# Exploring a nanobody interface with an inhibitor I9 domain

The target was an inhibitor I9 domain-containing protein from Leotiomycetes.

Target sequence: MPEFIVAVKSGLSEEEYSKAQTHAKEKGGRIVSAFDRTGIMPGFVVDFPADSVSTLESGPHVESVEPNGEMRKQ

Starting nanobody, numbered sequentially along the chain: QVQLVESGGGLVQPGGSLRLSCAASGFIKGMVAFSWVRQAPGEGFEWVSSITRSGRIYDGDSAKGRFTTSRDDAKNTLYLQMSNLQPEDTGVYYCATLQLGPDGSNYISWGQGTQVTVSS

This is the structural model for those sequences.
Amino acid sequence: MPEFIVAVKSGLSEEEYSKAQTHAKEKGGRIVSAFDRTGIMPGFVVDFPADSVSTLESGPHVESVEPNGEMRKQ
Amino acid sequence: QVQLVESGGGLVQPGGSLRLSCAASGFIKGMVAFSWVRQAPGEGFEWVSSITRSGRIYDGDSAKGRFTTSRDDAKNTLYLQMSNLQPEDTGVYYCATLQLGPDGSNYISWGQGTQVTVSS
């Protein structure tokens, strides 16, 4: 299942921040990584069906959704 | 690992302008966001702006109306054009990147910073 990088609004409360992630999970996503709410880009990475990206884009507090095209090997 | 090198800092008079650059090299494919952060003397870090892979720009309060963030994808270089600089803008300006590892880990990489001093 492809990964998407979801950016959310800055300045969210912990509750608002959790709602954005919960929406993605309730719609069938799996949170892979969550960024610091107060960091340089608040948001998260979620496994989600590629044909349903509009569902992620419509989530609460979401600013943008981008595919995580390539993952760097370590 | 990514290497970040800032440049363009210096001494300017109030009302002046500077353009900061941050060149990224090394493991750049893991970068999710590319950002400017500053630290005034004796203060904590203040987020200035970020730009995402797709080019969406997020500005902090200090950047709105005076600072313009941009990047050159061919050179993997982030820019901050600062105008109407005031003494309160004095500080060390860092570029930073949010890195995403293949295991889902994430972390921030920092440059060494460039000094901006606004004084008559």
């Amino acid at each position: 299942m492809p990964e998407f990088i979801v950016a959310v609004k800055s300045g969210l409360s912990e509750e608002e921040y959790s709602k954005a992630q919960t929406h993605a999970k309730e719609k069938g996503g799996r949170i892979v990584s969550a960024f610091d709410r107060t960091g340089i880009m608040p948001g998260f990475v979620v496994d989600f069906p590629a044909d349903s990206v509009s569902t992620l884009e419509s989530g609460p507090h979401v600013e943008s959704v981008e595919p995580n095209g390539e993952m760097r090997k370590q | 690992q990514v290497q970040l090198v800032e440049s363009g800092g210096g001494l300017v008079q109030p009302g002046g302008s500077l353009r900061l650059s941050c060149a990224a090299s090394g493991f750049i494919k893991g970068m999710v966001a590319f950002s400017w952060v500053r630290q005034a003397p004796g203060e904590g870090f203040e987020w200035v702006s970020s730009i995402t892979r797709s080019g969406r720009i997020y500005d902090g309060d200090s950047a709105k109306g005076r600072f313009t963030t941009s990047r050159d994808d061919a050179k993997n270089t982030l820019y901050l054009q600062m105008s109407n600089l005031q003494p309160e803008d004095t500080g060390v300006y860092y570029c930073a990147t949010l890195q995403l590892g293949p295991d889902g880990s994430n972390y921030i990489s920092w440059g060494q910073g460039t000094q901006v001093t606004v004084s008559s």

All structures and outcomes here are computed predictions of the interface, and none was checked by experiment.

## Step 1: A33W

A33W, in the nanobody's CDR1, was computed to be unfavorable. Ala33 had rested against the target's Met41, and with tryptophan there the complex could not be modelled confidently. The large indole probably needed more room than a methyl group had occupied.

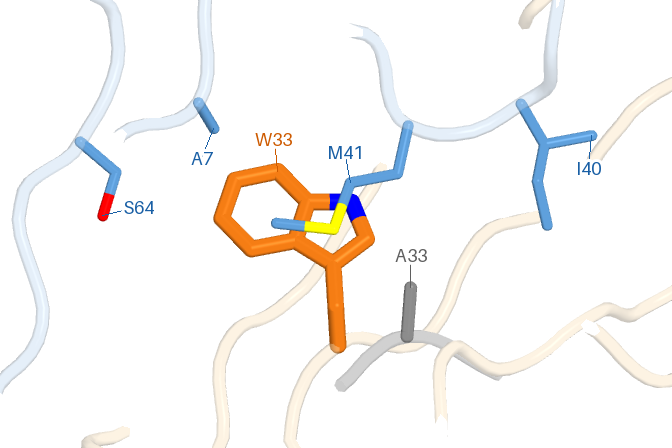
A33W near the target's Ile40 and Met41, with the old side chain in gray, the new one in orange and target residues in blue. These views use one predicted model apiece and draw its polar contacts as dashes; the text counts only contacts that most of the models share.

## Step 2: L98F

The CDR3 change L98F was computed to be strongly unfavorable. Leu98 had nestled against three hydrophobic target residues, Phe35, Ile40 and Met41. Phenylalanine is also hydrophobic, yet it left the nanobody without a reliable placement, suggesting that this patch was sensitive to shape.

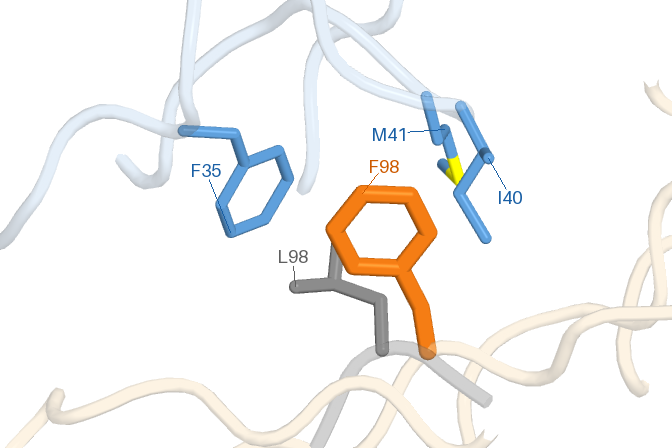
L98F beside the target's Phe35, Ile40 and Met41.

## Step 3: N106M

N106M, also in CDR3, came out as strongly unfavorable. Asn106 had hydrogen-bonded to the target's Ser33 and Ala34 backbone while leaning on Phe35. No dependable complex emerged with methionine, likely because it cannot replace an amide's hydrogen bonds to this strand.

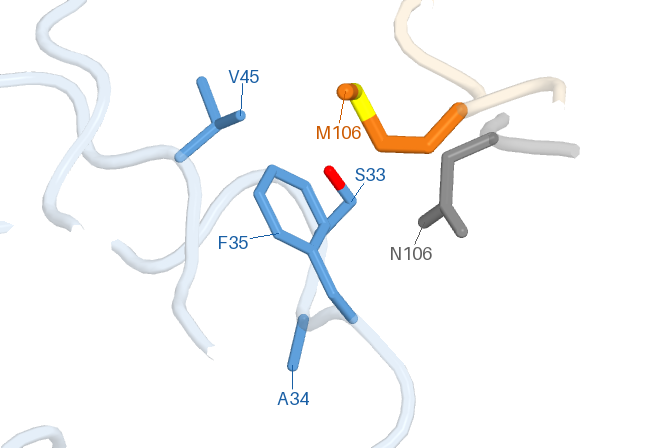
N106M next to target residues Ser33, Ala34 and Phe35.

## Step 4: S35I + P102S

Together, S35I in CDR1 and P102S in CDR3 were computed to be unfavorable. The nanobody's Ser35 had sat against the target's Ile40, while Pro102 only grazed the target's Gln74. The variant's docking was uncertain. Isoleucine may have crowded Ile40, or losing proline may have loosened CDR3, but the pair could not separate these possibilities.

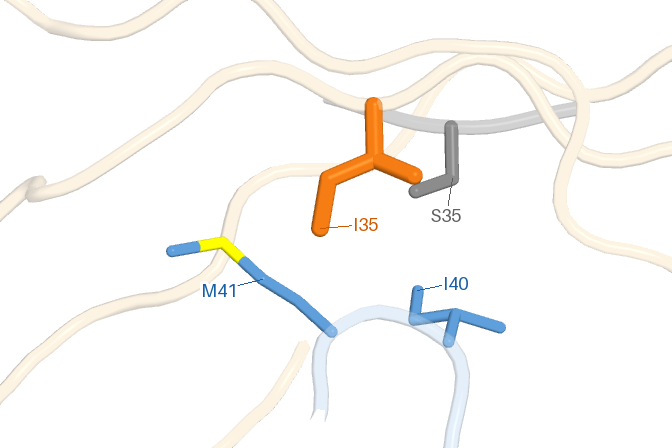
S35I, one of the two changes, near the target's Ile40 and Met41.

## Step 5: S35G

S35G was computed to be neutral, so the parent sequence was kept. Glycine gave up serine's contact with the target's Ile40 at no apparent cost, implying that this side chain had contributed little.

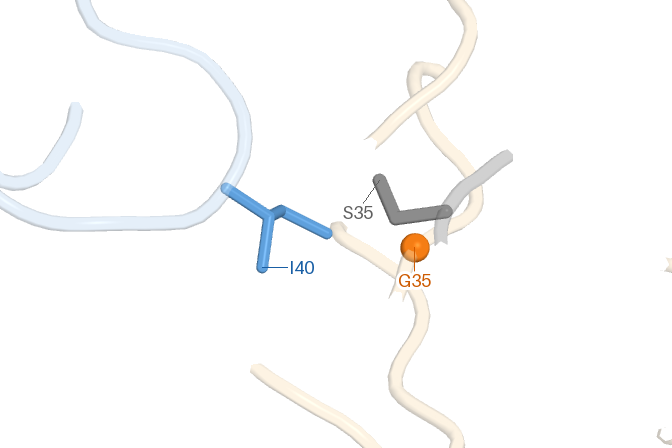
S35G alongside the target's Ile40.

## Step 6: P102D

The prediction for P102D was essentially unchanged, and it was not adopted. Aspartate lost proline's faint touch on the target's Gln74, while the nanobody's Leu100 gained contact with the target's Phe35. This CDR3 position seemed peripheral enough to accept a charge.

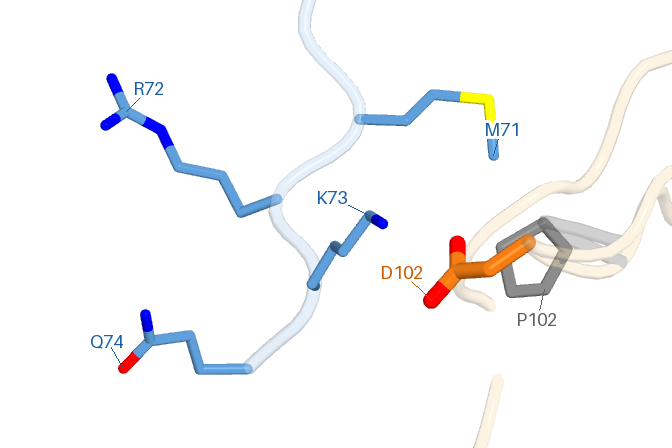
P102D near the target's Met71, Arg72, Lys73 and Gln74.

## Step 7: D103N

D103N, next along CDR3, was likewise computed to be neutral and was set aside. Neither aspartate nor asparagine made lasting contact with the target, which may explain why removing the charge mattered so little. The nanobody's Leu100 again reached the target's Phe35 without an overall gain.

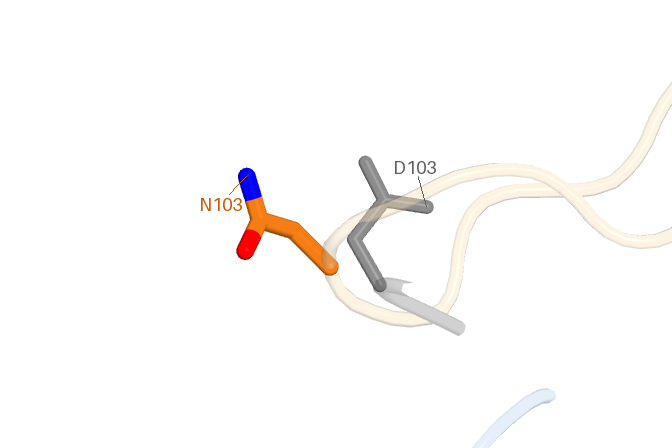
D103N, with no target residue close enough to draw.

## Step 8: R56K

In CDR2, R56K made no appreciable computed difference and was not retained. Arg56 had formed a salt bridge with the target's Glu63, whereas lysine lay against Ser64. Either the salt bridge was worth little or the new contact compensated for it.

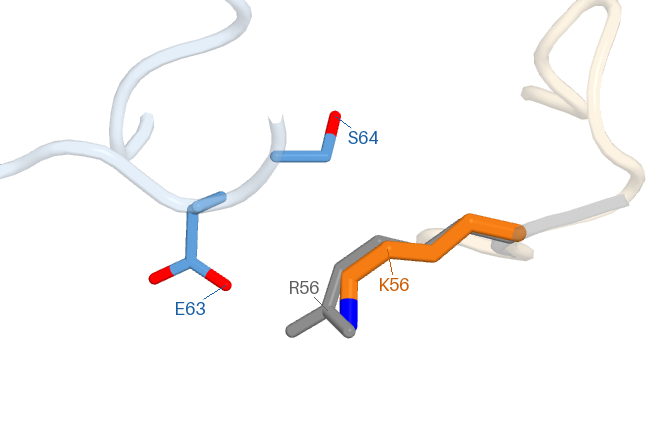
R56K beside the target's Glu63 and Ser64.

## Step 9: L98Q

L98Q was computed to be strongly unfavorable, and no trustworthy arrangement of the chains was found. Glutamine offered a polar amide where leucine had met the target's Phe35, Ile40 and Met41. Taken with the phenylalanine result, this suggested that the patch needed both leucine's oily surface and its compact, branched shape.

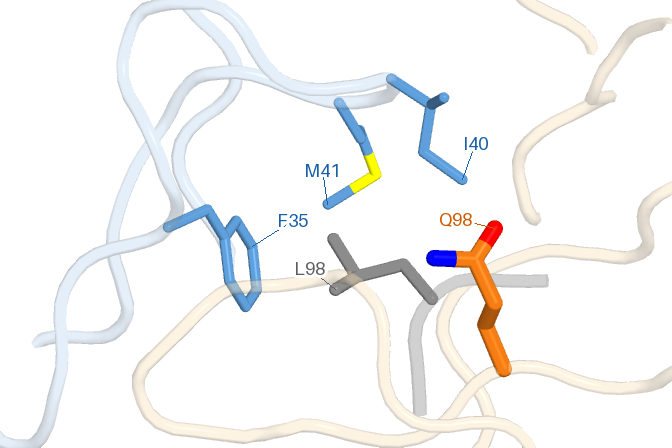
L98Q facing the target's Phe35, Ile40 and Met41.

## Step 10: L100N

The CDR3 change L100N was predicted to be unfavorable. Leu100 had covered Val45 on a target strand, and with asparagine the nanobody's placement became uncertain. A polar side chain of similar size was presumably a poor partner for valine.

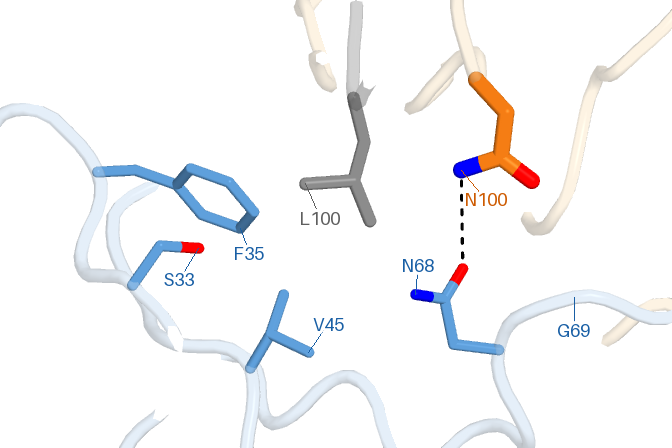
L100N near the target's Phe35, Val45 and Asn68.

## Step 11: S54L

S54L, in CDR2, was computed to be favorable and entered the parent sequence. Leucine surrendered serine's hydrogen bond to the target's Glu66 but still lay against that residue, perhaps covering more of its hydrocarbon stem. Elsewhere, the nanobody's Arg53 gained a hydrogen bond to the target's Pro67 backbone, and its Ala96 met the target's Ile40, so some benefit may have been indirect.

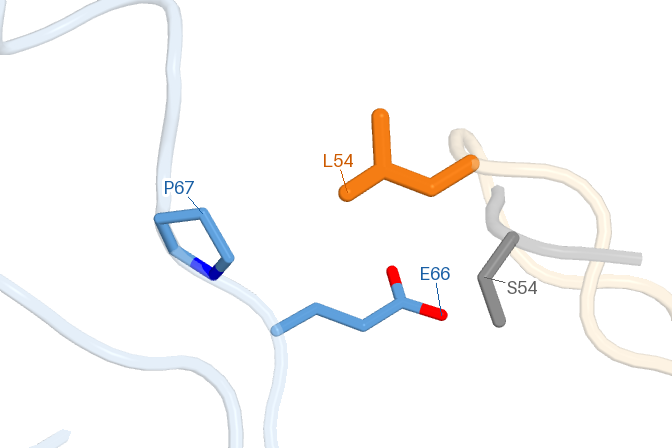
S54L next to the target's Glu66 and Pro67.

## Step 12: G55F

Against this new parent sequence, G55F was computed to be neutral and was left out. Neither glycine nor phenylalanine engaged the target consistently, so the added CDR2 ring apparently had nothing to pack against.

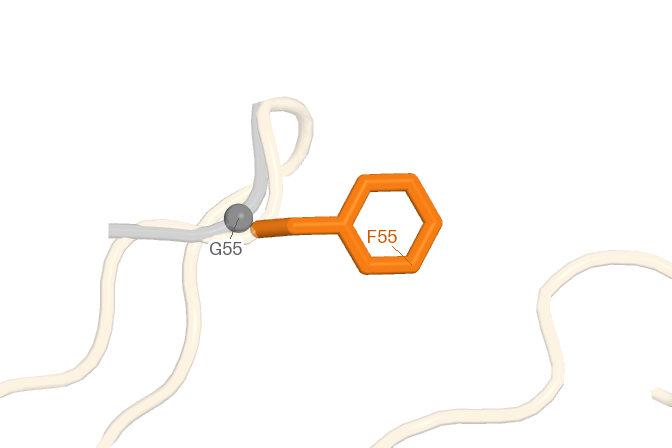
G55F, with no target residue within drawing range.

## Step 13: S35G + I108E

The pair S35G + I108E was computed to be favorable, and both changes were carried forward. In CDR3, Ile108 had simply touched the target's Ile40. Glutamate lay against both Gly39 and Ile40 and added a hydrogen bond to the Ile40 backbone, while the nanobody's Gly35 only brushed Ile40.

The nanobody's framework Trp47 also gained contacts with the target's Ser10 and Ile40, and Leu98 with Met41, although Val32 lost the target's Phe35. Since S35G alone had been neutral in an earlier background, glutamate was the likelier contributor, but the two may have cooperated.

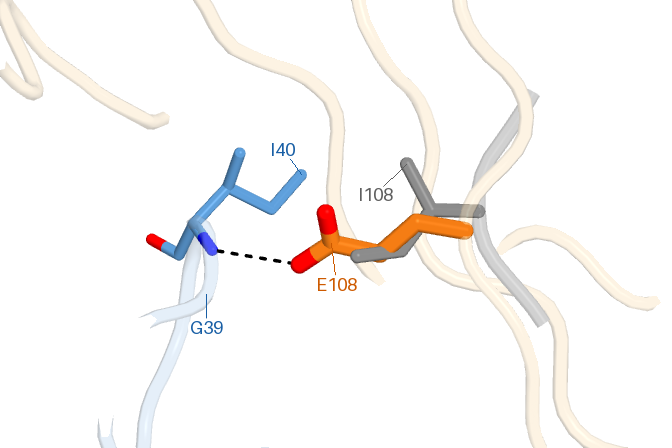
I108E, one of the two changes, beside the target's Gly39 and Ile40.

## Step 14: N106D

N106D was computed to be strongly unfavorable. Aspartate stayed against the target's Phe35 but lost both hydrogen bonds, to Ser33 and the Ala34 backbone, and the nanobody's Glu108 no longer packed against Ile40. Aspartate has nearly asparagine's shape but, like methionine, lacks a side-chain hydrogen-bond donor, which pointed to the amide NH2 as the important feature.

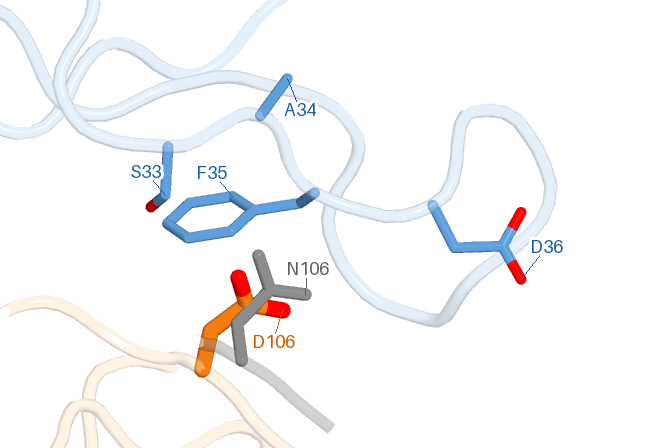
N106D near the target's Ser33, Ala34, Phe35 and Asp36.

## Step 15: F34P + R53N

Combining F34P in CDR1 with R53N in CDR2 was strongly unfavorable in the prediction. The nanobody's Phe34 had scarcely reached the target's Ile40, whereas Arg53 had hydrogen-bonded to Asn68 and the Pro67 backbone. The variant could not be docked convincingly. Proline may have distorted the nanobody, or asparagine may have been too short, and neither was tested alone.

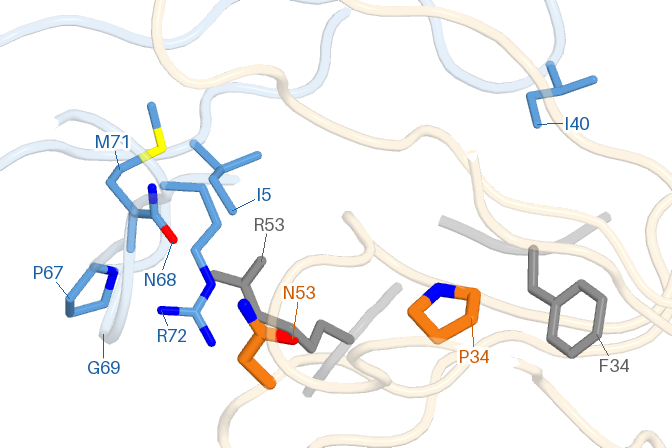
F34P + R53N with target residues including Ile40, Pro67 and Asn68.

## Step 16: Y58F

Y58F, in CDR2, was computed to be favorable and joined the parent sequence. Phenylalanine kept the ring's contacts with the target's Ala7 and Glu63 while dropping tyrosine's hydrogen bond to Ser64. The nanobody's Arg56 gained a hydrogen bond to the Glu63 backbone. The ring thus appeared to be the useful part, and removing the hydroxyl may have let its neighbors settle better.

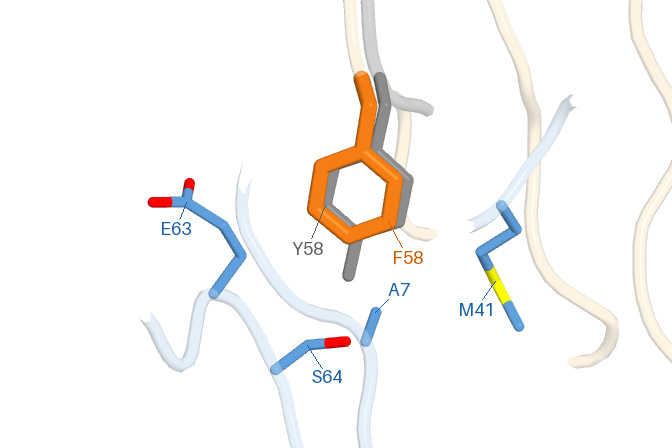
Y58F beside the target's Ala7, Glu63 and Ser64.

## Step 17: L54K + E108I

L54K + E108I was computed to be strongly unfavorable. Lysine rested on the target's Glu66 as leucine had, forming no salt bridge despite the opposite charges. Isoleucine lost glutamate's hydrogen bond to the target's Ile40 backbone and hardly touched that residue. A new contact between the nanobody's Ser50 and Ile40 did not make up for the pair.

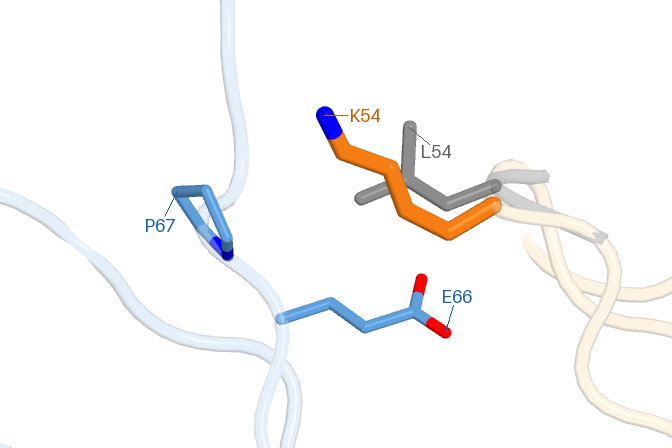
L54K, one of the two changes, near the target's Glu66 and Pro67.

## Step 18: E108I

On its own, E108I was also computed to be strongly unfavorable. Isoleucine packed against the target's Ile40 but could not hydrogen-bond to its backbone, suggesting that this bond was glutamate's main contribution. This change could account for the previous step's loss, leaving the effect of Lys54 unresolved.

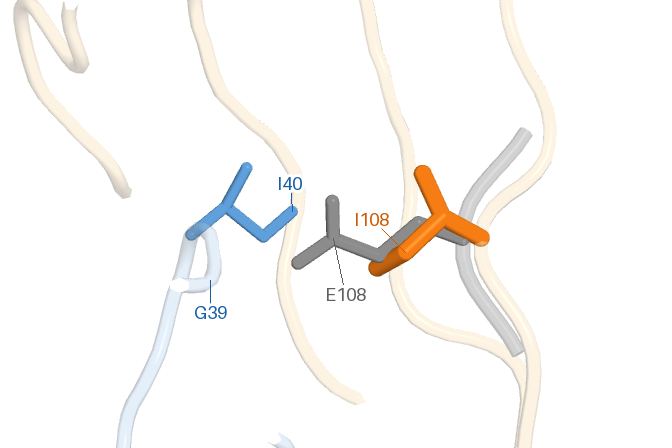
E108I next to the target's Gly39 and Ile40.

## Step 19: S50A

The CDR2 change S50A was computed to be strongly unfavorable. Ser50 had hydrogen-bonded to the target's Ile40 backbone, and alanine, lacking the hydroxyl, made only glancing contact. That small polar group seemed to be another anchor for this target loop.

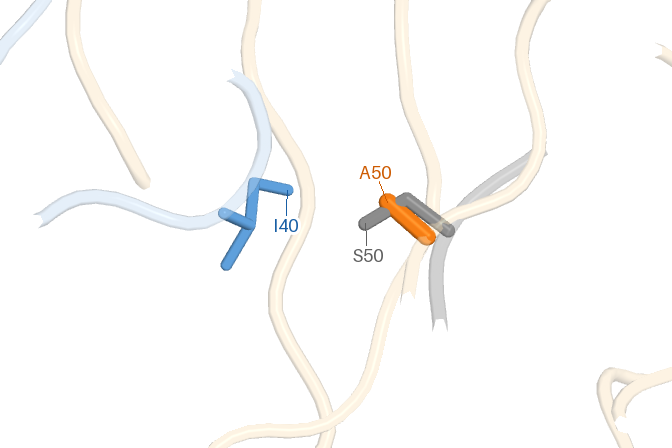
S50A alongside the target's Ile40.

## The final design and the target's preferences

The best design was the parent sequence from step 16, carrying S35G + S54L + Y58F + I108E. It was computed to be far more favorable than the starting nanobody, although confidence in its predicted interface was moderate.

Final sequence: QVQLVESGGGLVQPGGSLRLSCAASGFIKGMVAFGWVRQAPGEGFEWVSSITRLGRIFDGDSAKGRFTTSRDDAKNTLYLQMSNLQPEDTGVYYCATLQLGPDGSNYESWGQGTQVTVSS

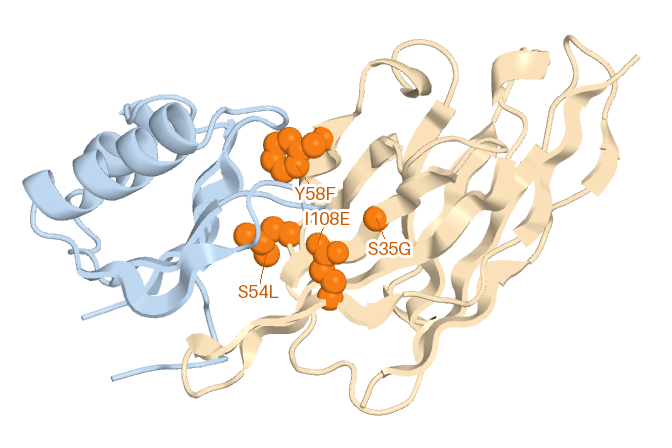
The final complex, with the target in pale blue, the nanobody in pale orange and side chains that differ from the start as orange spheres.

The predictions favored closely fitted hydrophobic side chains on the nanobody: Leu98 against the target's Phe35, Ile40 and Met41, Leu100 against Val45 and Met71, and a small Ala33 beside Met41. Along the target strand bearing Glu63 and Glu66, they preferred Leu54 to serine and Phe58 to tyrosine, even though each gave up a hydrogen bond.

Elsewhere, specific polar groups mattered. The models favored Ser50 and Glu108 for hydrogen bonds to the target's Ile40 backbone, and the Asn106 amide for Ser33 and Ala34. Nanobody positions 55, 102 and 103 tolerated the single changes tried, as did position 35 with glycine and position 56 with lysine. The predictions argued against adding bulk at 33 or 98, putting polar amides at 98 or 100, and removing the hydrogen-bonding groups at 50, 106 or 108.